# Substitutions in a minibinder against a bacterial GTP-binding protein

A phenylalanine projects from a helix near the C-terminus of the target, a GTP-binding protein from Undibacterium. Beside it run a hydrophobic groove and the edge of a β-strand, the site addressed by a 65-residue minibinder. All structures and outcomes here were computed rather than measured, and real binding may differ.

Target sequence: MTDNSTRIALVGCMGIGKTTAIRSVCGTAVTDCDVPNLDTAQHQKETTTVGVEFGEVDLGDGDKLQLYGCPGQERFNFVRSWVLSLSHGVFVMVDVNDRNALEQAASLLTEINDHHTHCVAAILSSRPTTSTQFSSFATKLEHRQGYVTPILQADVRNRQEILEALQVLASMLMFRNSIL

Starting binder: MLEKYEKRAEEVLEKSKEKRKKGENVLVELKNKKGKEYIFILPPNLSDENLKKALMYIMSEIDKQ

In silico complex, binder last:
Amino acid sequence: MTDNSTRIALVGCMGIGKTTAIRSVCGTAVTDCDVPNLDTAQHQKETTTVGVEFGEVDLGDGDKLQLYGCPGQERFNFVRSWVLSLSHGVFVMVDVNDRNALEQAASLLTEINDHHTHCVAAILSSRPTTSTQFSSFATKLEHRQGYVTPILQADVRNRQEILEALQVLASMLMFRNSIL
Amino acid sequence: MLEKYEKRAEEVLEKSKEKRKKGENVLVELKNKKGKEYIFILPPNLSDENLKKALMYIMSEIDKQ
Repeated sequence: MTDNSTRIALVGCMGIGKTTAIRSVCGTAVTDCDVPNLDTAQHQKETTTVGVEFGEVDLGDGDKLQLYGCPGQERFNFVRSWVLSLSHGVFVMVDVNDRNALEQAASLLTEINDHHTHCVAAILSSRPTTSTQFSSFATKLEHRQGYVTPILQADVRNRQEILEALQVLASMLMFRNSIL
Repeated sequence: MLEKYEKRAEEVLEKSKEKRKKGENVLVELKNKKGKEYIFILPPNLSDENLKKALMYIMSEIDKQ
């Protein structure tokens, strides 16, 4: 039985481009998403200032792509864990020129590989950078475990660039499923 | 169809062999047929056979871009 939805999480700090990426791919319908199937009462969600951004786009032939933007800060790890538990893949979005980016990316990849082995992860460099700085980041990333991890670059305001990055991640998902 | 990537995948496996034996991740740069470069981290815990299959699949998929 074929699942016709693909769910991709976008994880990163404020200003990294999560909202912009969702809008570029899915259009203008980007909203704070109520988190379904939580143990908490639904009305409590209306008082929470932290939410998950959501977008959806039909890919044709009954296939759908769903994007979930979620916070990268440690204090929101419960929300992030819930989103990741529902996701097939995840972009760990980084600014390679941020001095904390290497450590934060490595920590998130470790969290995914330790606790969300169902997810395929990729790094997405979403802020302006040079090819030298991008390559230096990729070489220095201290991730030692996991699955094949793409390290990609996209201007999230450019729909075609973000769609190309999504296609690479989707291909990794399809390959992983084919070898099991 | 994937067989045309086999020699390139074997070359990547051979170049990465020493780092993978040490338990290190391997950074690979691959170009598609249009010359666009992609970067992948290959973990040391995949068998040579599965890594070869993954590389051949990746090469095929980035050529579709």

Every substitution was made in the binder, and each mutant was compared with its parent, the best design up to that point.

## Phenylalanine 40 to tryptophan

The first mutant changed phenylalanine 40 to tryptophan. On the binder's second strand, Phe40 had nestled among the target's Val148, Pro150, Val168 and Met172. Predicted binding strength shrank sharply, and the mutant could not be placed reliably on the target. Tryptophan is also aromatic, but its double ring was probably too large for the pocket.

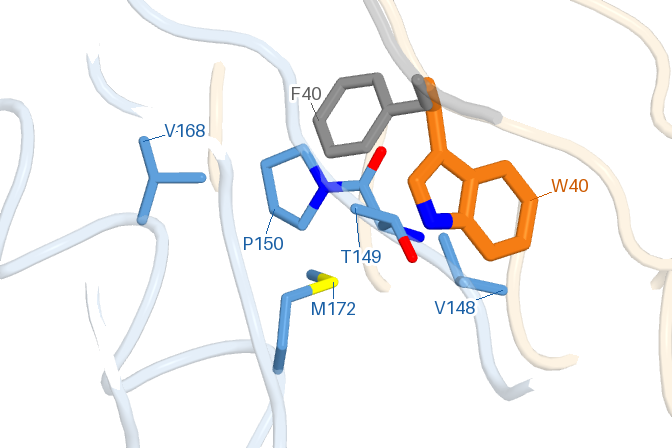
Phenylalanine 40 (gray) to tryptophan (orange), overlaid on the parent's pose near target Val148, Pro150, Val168 and Met172 (blue). The close-ups each come from a single predicted structure, whose polar contacts are dashed; the description keeps to bonds found in a majority of the models.

## Asparagine 50 to leucine

Next came asparagine 50 to leucine, in the binder's second helix, where Asn50 only grazed the target's Phe175. The prediction was a loss in affinity. Leucine reached Phe175 no better, so it may have added exposed hydrophobic surface for nothing in return.

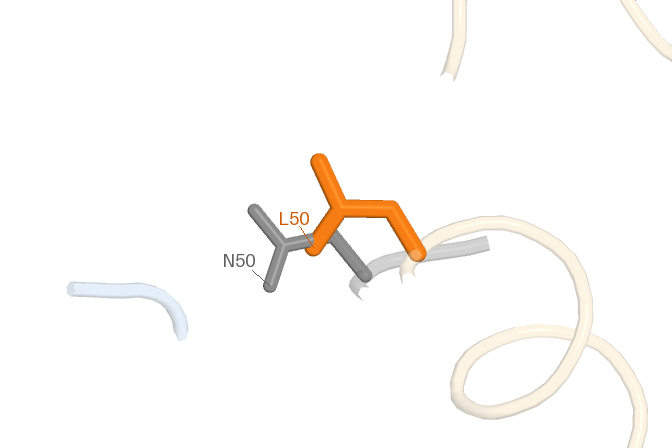
Asparagine 50 to leucine, with no target residue close enough to draw.

## Phenylalanine 40 to methionine, isoleucine 41 to leucine, asparagine 45 to phenylalanine, tyrosine 57 to histidine

Besides changing the pocket residue phenylalanine 40 to methionine, this mutant took isoleucine 41 to leucine, asparagine 45 to phenylalanine and tyrosine 57 to histidine. Ile41 had paired its backbone with target Thr149 and touched Ile151. Asn45 brushed target Gly146, while Tyr57 lay against target Ser171 and Phe175 and hydrogen-bonded to the serine's backbone.

What followed was severe impairment of modelled binding, with no dependable pose. Losing two large aromatic rings could explain it, though no single substitution can be blamed.

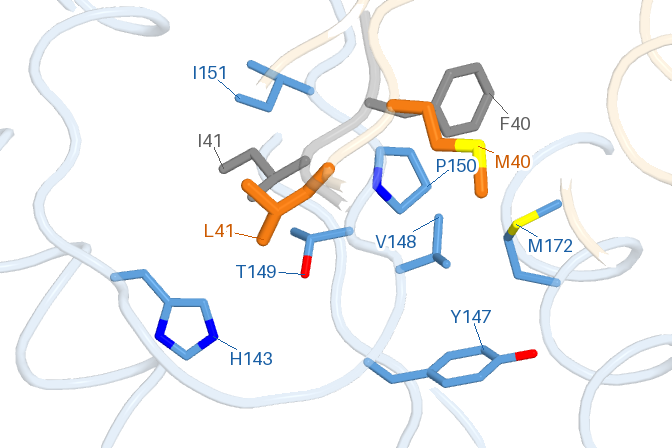
Isoleucine 41 to leucine and phenylalanine 40 to methionine, overlaid on the parent's pose near target Val148, Thr149, Pro150 and Ile151.

## Lysine 36 to phenylalanine

Changing lysine 36 to phenylalanine tested a second-strand residue that formed a salt bridge with target Glu164. The mutant was expected to bind far more weakly than the parent, and no convincing complex emerged. A rigid, nonpolar ring presumably could not stand in for a flexible amine in these polar surroundings.

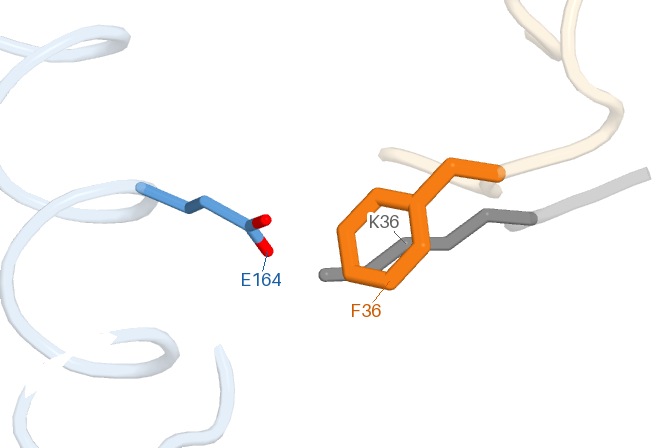
Lysine 36 to phenylalanine beside target Glu164.

## Glutamate 24 to tyrosine

The substitution glutamate 24 to tyrosine fell in a binder loop, at a residue with no lasting hold on the target. Modelled binding weakened. Tyrosine found no stable partner either, so the contacts leave this loss unexplained.

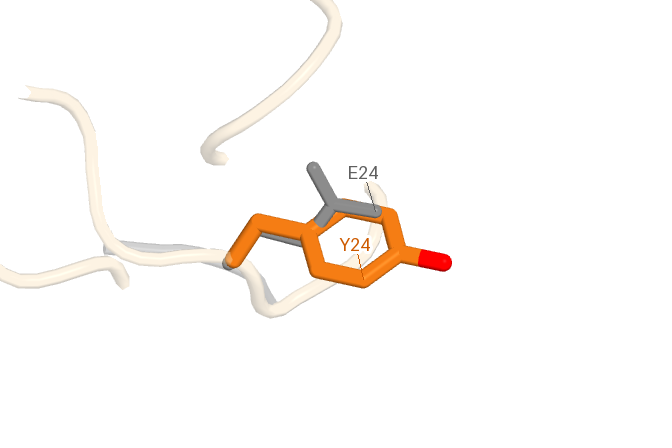
Glutamate 24 to tyrosine, with the parent overlaid on the new pose and no target residue close enough to draw.

## Asparagine 25 to arginine, phenylalanine 40 to lysine

This mutant paired asparagine 25 to arginine with phenylalanine 40 to lysine. From its loop, Asn25 had hydrogen-bonded to the backbone of target His143, and Phe40 filled the hydrophobic pocket. Computed binding strength dropped steeply, leaving the pose uncertain. Burying a charge among valines and methionine is costly, which makes Lys40 the likelier cause, although Arg25 may have contributed.

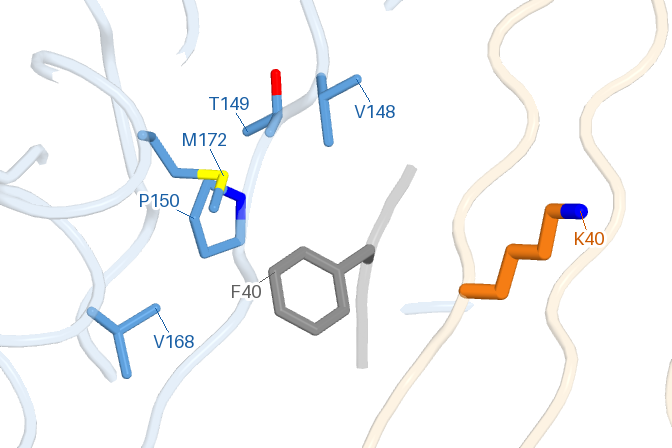
Phenylalanine 40 to lysine, overlaid on the parent's pose near target Val148, Pro150, Val168 and Met172.

## Phenylalanine 40 to glutamine, isoleucine 41 to serine, proline 44 to asparagine, alanine 54 to valine

Here phenylalanine 40 to glutamine and isoleucine 41 to serine altered the pocket residue and its strand-pairing neighbor. With them came proline 44 to asparagine, at a loop residue without a regular contact, and alanine 54 to valine, at a helix residue touching target Phe175.

The predicted result was lower affinity, in a different pose. Gln40 and Ser41 held nothing consistently, Asn44 skimmed target residues including Ser85 and Leu86, and Val54 met target Leu59 and Leu65. Making the strand polar probably removed its grip on the original site.

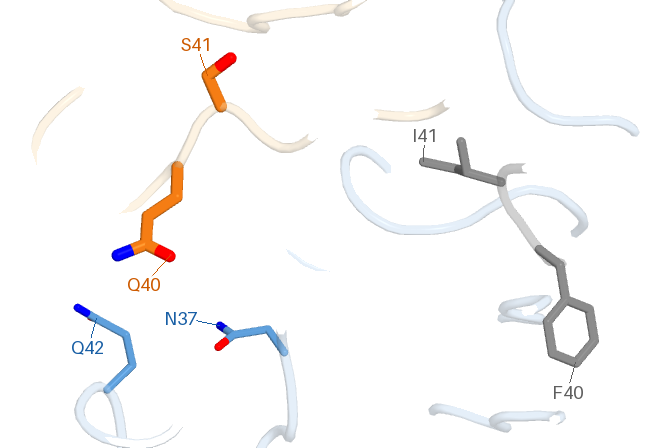
Phenylalanine 40 to glutamine and isoleucine 41 to serine, with the parent overlaid on the new pose near target Asn37 and Gln42.

## Tyrosine 38 to phenylalanine, isoleucine 39 to leucine, proline 43 to tyrosine, glutamine 65 to histidine

The substitutions were tyrosine 38 to phenylalanine, isoleucine 39 to leucine, proline 43 to tyrosine and glutamine 65 to histidine. Tyr38 had rested on target Val168, and Ile39 on target Phe134, Ala138 and Ile151, pairing backbones with the last. Pro43 fitted against the target's Gly146–Val148 loop, and the terminal Gln65 touched target Gln167.

Modelled binding was badly impaired, and no trustworthy pose remained. A bulky tyrosine in the proline's snug position is a plausible cause, but it was not tested alone.

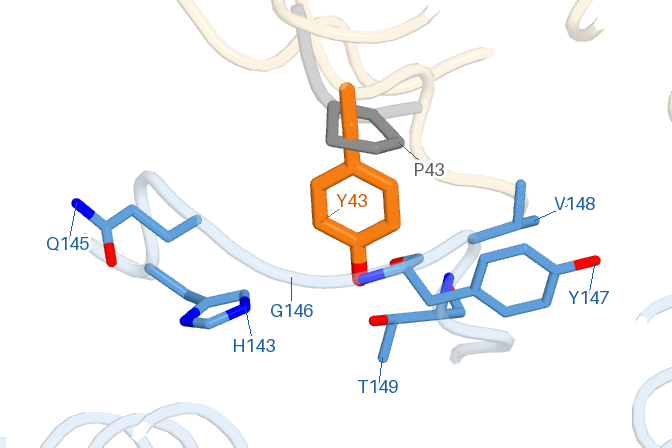
Proline 43 to tyrosine, overlaid on the parent's pose near target Gly146, Tyr147 and Val148.

## Lysine 36 to glutamate

With lysine 36 to glutamate, the binder's partner for target Glu164 reversed its charge. Much weaker binding than the parent's was expected, and the binder had no well-defined placement. The two carboxylates likely repelled each other. Like the phenylalanine, glutamate also lacked lysine's ability to donate side-chain hydrogen bonds.

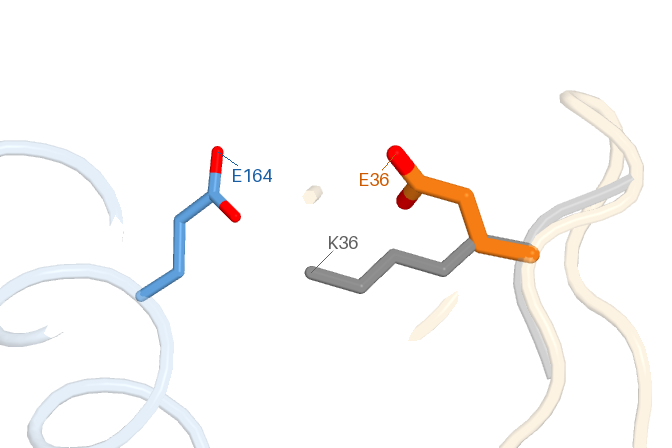
Lysine 36 to glutamate, overlaid on the parent's pose beside target Glu164.

## Glutamate 37 to proline

One position along the strand, glutamate 37 to proline replaced a residue that made no persistent target contact. Predicted binding strengthened greatly, and this mutant became the parent.

Pro37 had no steady partner itself. Elsewhere, binder Asn50 reached target Ile179 and binder Glu61 reached target Val168, while Tyr57 lost its hydrogen bond to the target's Ser171 backbone. Proline restricts the backbone and may have held the strand in a favorable shape, or removing the charge may have helped. The contacts do not settle which.

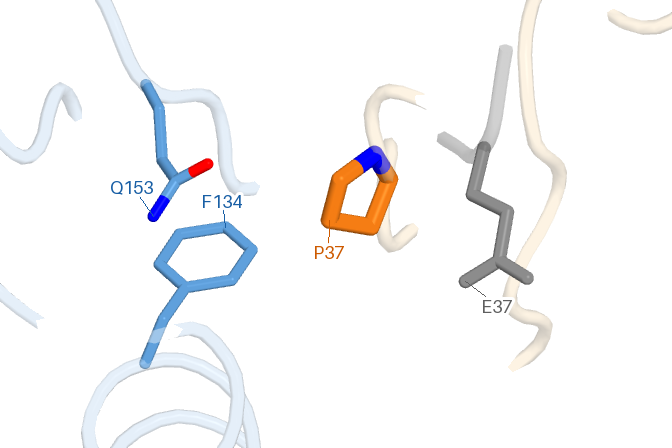
Glutamate 37 to proline near target Phe134 and Gln153.

## Isoleucine 39 to tyrosine, asparagine 50 to aspartate, alanine 54 to leucine, glutamine 65 to histidine

This mutant combined isoleucine 39 to tyrosine, asparagine 50 to aspartate, alanine 54 to leucine and glutamine 65 to histidine. In the parent, Ile39 covered target Phe134, Ala138 and Ile151, while Asn50, Ala54 and Gln65 touched target Ile179, Phe175 and Glu164, respectively.

Computed binding strength grew, and all four were carried forward. Tyr39 kept both Phe134 and the backbone pairing with Ile151, while Asp50 just brushed target Phe175 and Leu180. Leu54 spanned target Val148 and Phe175, and His65 touched Glu164 and Gln167. Binder Tyr57 regained its hydrogen bond and reached target Met172, though Leu42, Pro43 and Glu61 each gave up some packing. Leucine plausibly filled space that alanine had left empty, but the credit belongs to the set.

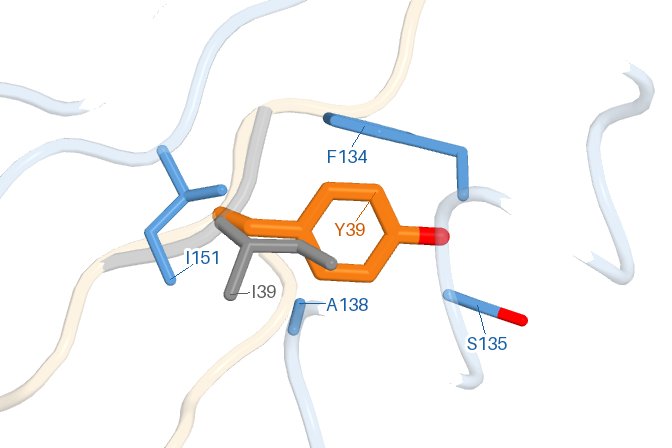
Isoleucine 39 to tyrosine near target Phe134, Ser135, Ala138 and Ile151.

## Aspartate 48 to glutamate

The change aspartate 48 to glutamate lengthened a second-helix residue that did not engage the target. The prediction showed no real difference in affinity, and the parent was kept. Glu48 also stayed clear, so the same charge on a longer arm probably mattered little.

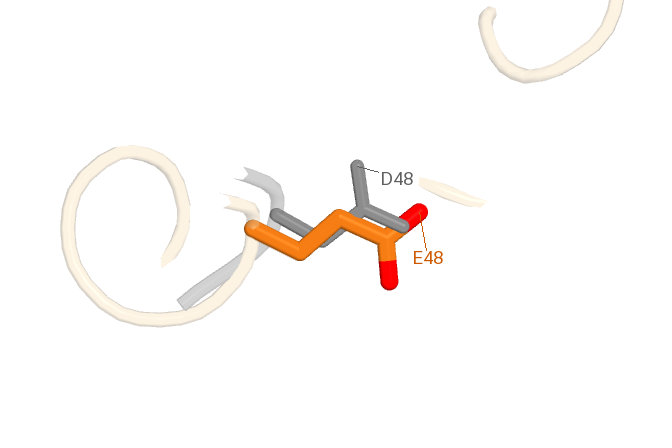
Aspartate 48 to glutamate, with no target residue close enough to draw.

## Lysine 21 to glutamate, isoleucine 62 to valine

Lysine 21 to glutamate in the first helix accompanied isoleucine 62 to valine in the second. Neither old residue had a stable target contact. Modelled binding was enhanced, and the pair entered the parent.

The new residues also stayed off the target, but the binder's strand changed its contacts. Pro37 met target Phe134, Tyr38 met target Leu152, and Lys36 traded its salt bridge for a hydrogen bond to the target's Gln153 backbone. Tyr57 again lost its hydrogen bond. The effect was presumably indirect, and it suggested that lysine's value went beyond pairing with Glu164.

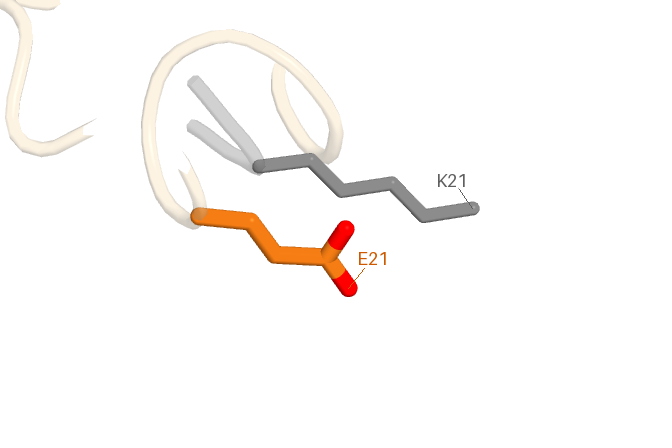
Lysine 21 to glutamate, with no target residue close enough to draw.

## Glutamate 24 to lysine, lysine 36 to methionine, leucine 46 to phenylalanine, glutamate 61 to aspartate

The next mutant carried glutamate 24 to lysine, lysine 36 to methionine, leucine 46 to phenylalanine and glutamate 61 to aspartate. Glu24 and Leu46 had grazed target Arg144 and Ile179, respectively. Lys36 bonded to the target's Gln153 backbone, and Glu61 lay on target Val168 and hydrogen-bonded to Ser171.

Expected binding fell far below the parent's. Lys24 had no firm contact, Met36 touched Gln153 without the hydrogen bond, and Asp61 kept its Ser171 bond but packed against target Gln167 instead. Phe46 reached target Val148 and Phe175, while binder Phe40 lost Val148. New polar contacts to target Glu142 and Gln145 did not compensate. Losing Lys36 fits the earlier results, though a disturbed pocket could matter too.

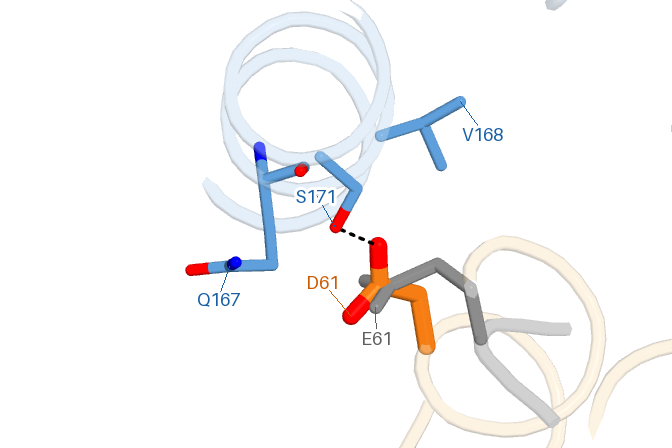
Glutamate 61 to aspartate near target Gln167, Val168 and Ser171.

## Lysine 53 to leucine, aspartate 63 to arginine

In the second helix, lysine 53 to leucine changed a residue leaning on target Phe175, and aspartate 63 to arginine changed one without a regular partner. Predicted binding persisted essentially unchanged, so neither was kept. Leu53 still touched Phe175, Arg63 stayed free, and added contacts with target Leu141 and Leu180 brought no net gain. Lysine's hydrocarbon stem may already have covered the ring adequately.

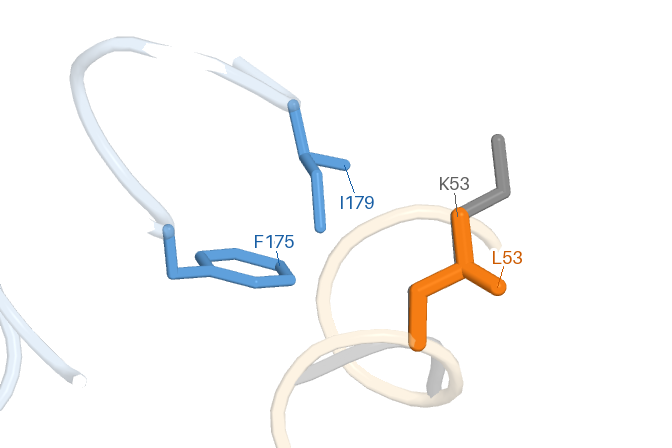
Lysine 53 to leucine near target Phe175 and Ile179.

## Proline 44 to alanine, histidine 65 to glutamine

This mutant joined proline 44 to alanine with histidine 65 to glutamine. Pro44 now rested on target Arg144 and Gly146, and His65 on target Glu164 and Gln167. Computed binding strength held level, and the parent stayed. Ala44 formed a backbone hydrogen bond with target Gln145, and Gln65 moved onto target Val168 as binder Glu61 left it. These peripheral exchanges apparently balanced out.

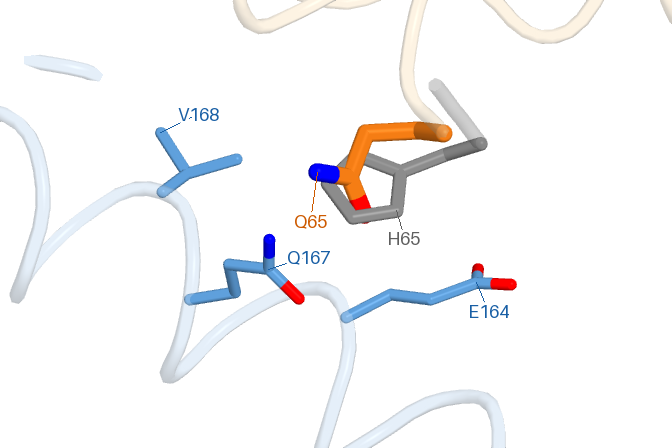
Histidine 65 to glutamine near target Glu164, Gln167 and Val168.

## Asparagine 25 to glycine, leucine 46 to tyrosine, leucine 54 to lysine, isoleucine 58 to phenylalanine

Asparagine 25 to glycine and leucine 46 to tyrosine altered loop residues that bonded to target His143 and brushed target Ile179, respectively. In the helix, leucine 54 to lysine replaced a residue touching target Val148, Met172 and Phe175, and isoleucine 58 to phenylalanine replaced one touching Met172.

Predicted affinity was about the same, and the set was not adopted. Gly25 bonded to target Glu142, Tyr46 engaged target Tyr147 and Val148, and Phe58 extended to target Pro150 and Val168. Lys54 kept Val148 and Met172 but lost Phe175, and binder Tyr38 and Phe40 both lost Val168. The new rings seem partly to have taken over surface that was already covered.

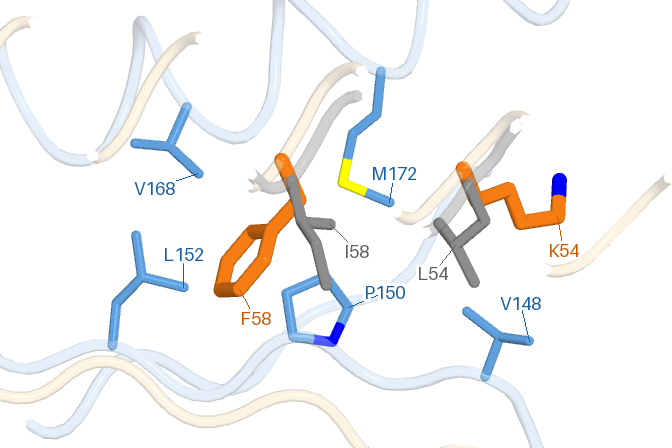
Leucine 54 to lysine and isoleucine 58 to phenylalanine, with the parent overlaid on the new pose near target Val148, Pro150, Val168 and Met172.

## Leucine 54 to glutamate

On its own, leucine 54 to glutamate changed the residue lying across target Val148, Met172 and Phe175. Modelled binding was impaired. Glu54 retained Val148 and Phe175, but both it and binder Tyr57 lost Met172, and new packing by binder Leu42 and Ile58 on Val148 did not make up for it. A carboxylate probably suited this nonpolar patch poorly. Lysine's longer stem, or its accompanying substitutions, may explain why that charge was tolerated.

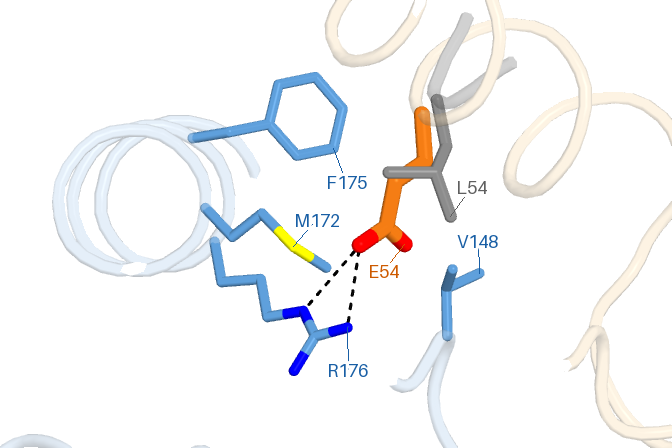
Leucine 54 to glutamate near target Val148, Met172, Phe175 and Arg176.

## What the predictions favor at this site

The best design kept Glu21, Pro37, Tyr39, Asp50, Leu54, Val62 and His65. It was predicted to bind far better than the starting binder, with a confidently modelled interface.

Final binder: MLEKYEKRAEEVLEKSKEKREKGENVLVELKNKKGKPYYFILPPNLSDEDLKKLLMYIMSEVDKH

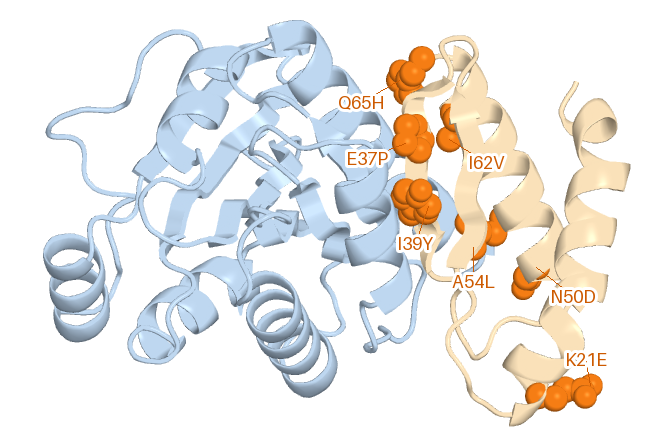
The final complex, with the target pale blue, the binder pale orange and the side chains that differ from the start as orange spheres.

The predictions favor a binder strand that pairs through the backbones of positions 39 and 41 with target Ile151 and Thr149. Phenylalanine at binder position 40 suits the pocket of target Val148, Pro150 and Val168, with Tyr38 and Tyr39 covering the flanks. Lysine is favored at 36, where it can reach target Glu164 or the Gln153 backbone. Proline at 37 gave the largest computed gain.

Along the binder's helix, they favor hydrocarbon surface from Lys53, Leu54, Tyr57 and Ile58 over target Met172 and Phe175, with Glu61 hydrogen-bonding to target Ser171. They argue against enlarging Phe40 or making it polar, placing an acid at 36 or 54, putting a ring at 36, and adding hydrophobic side chains where they scarcely reach the target.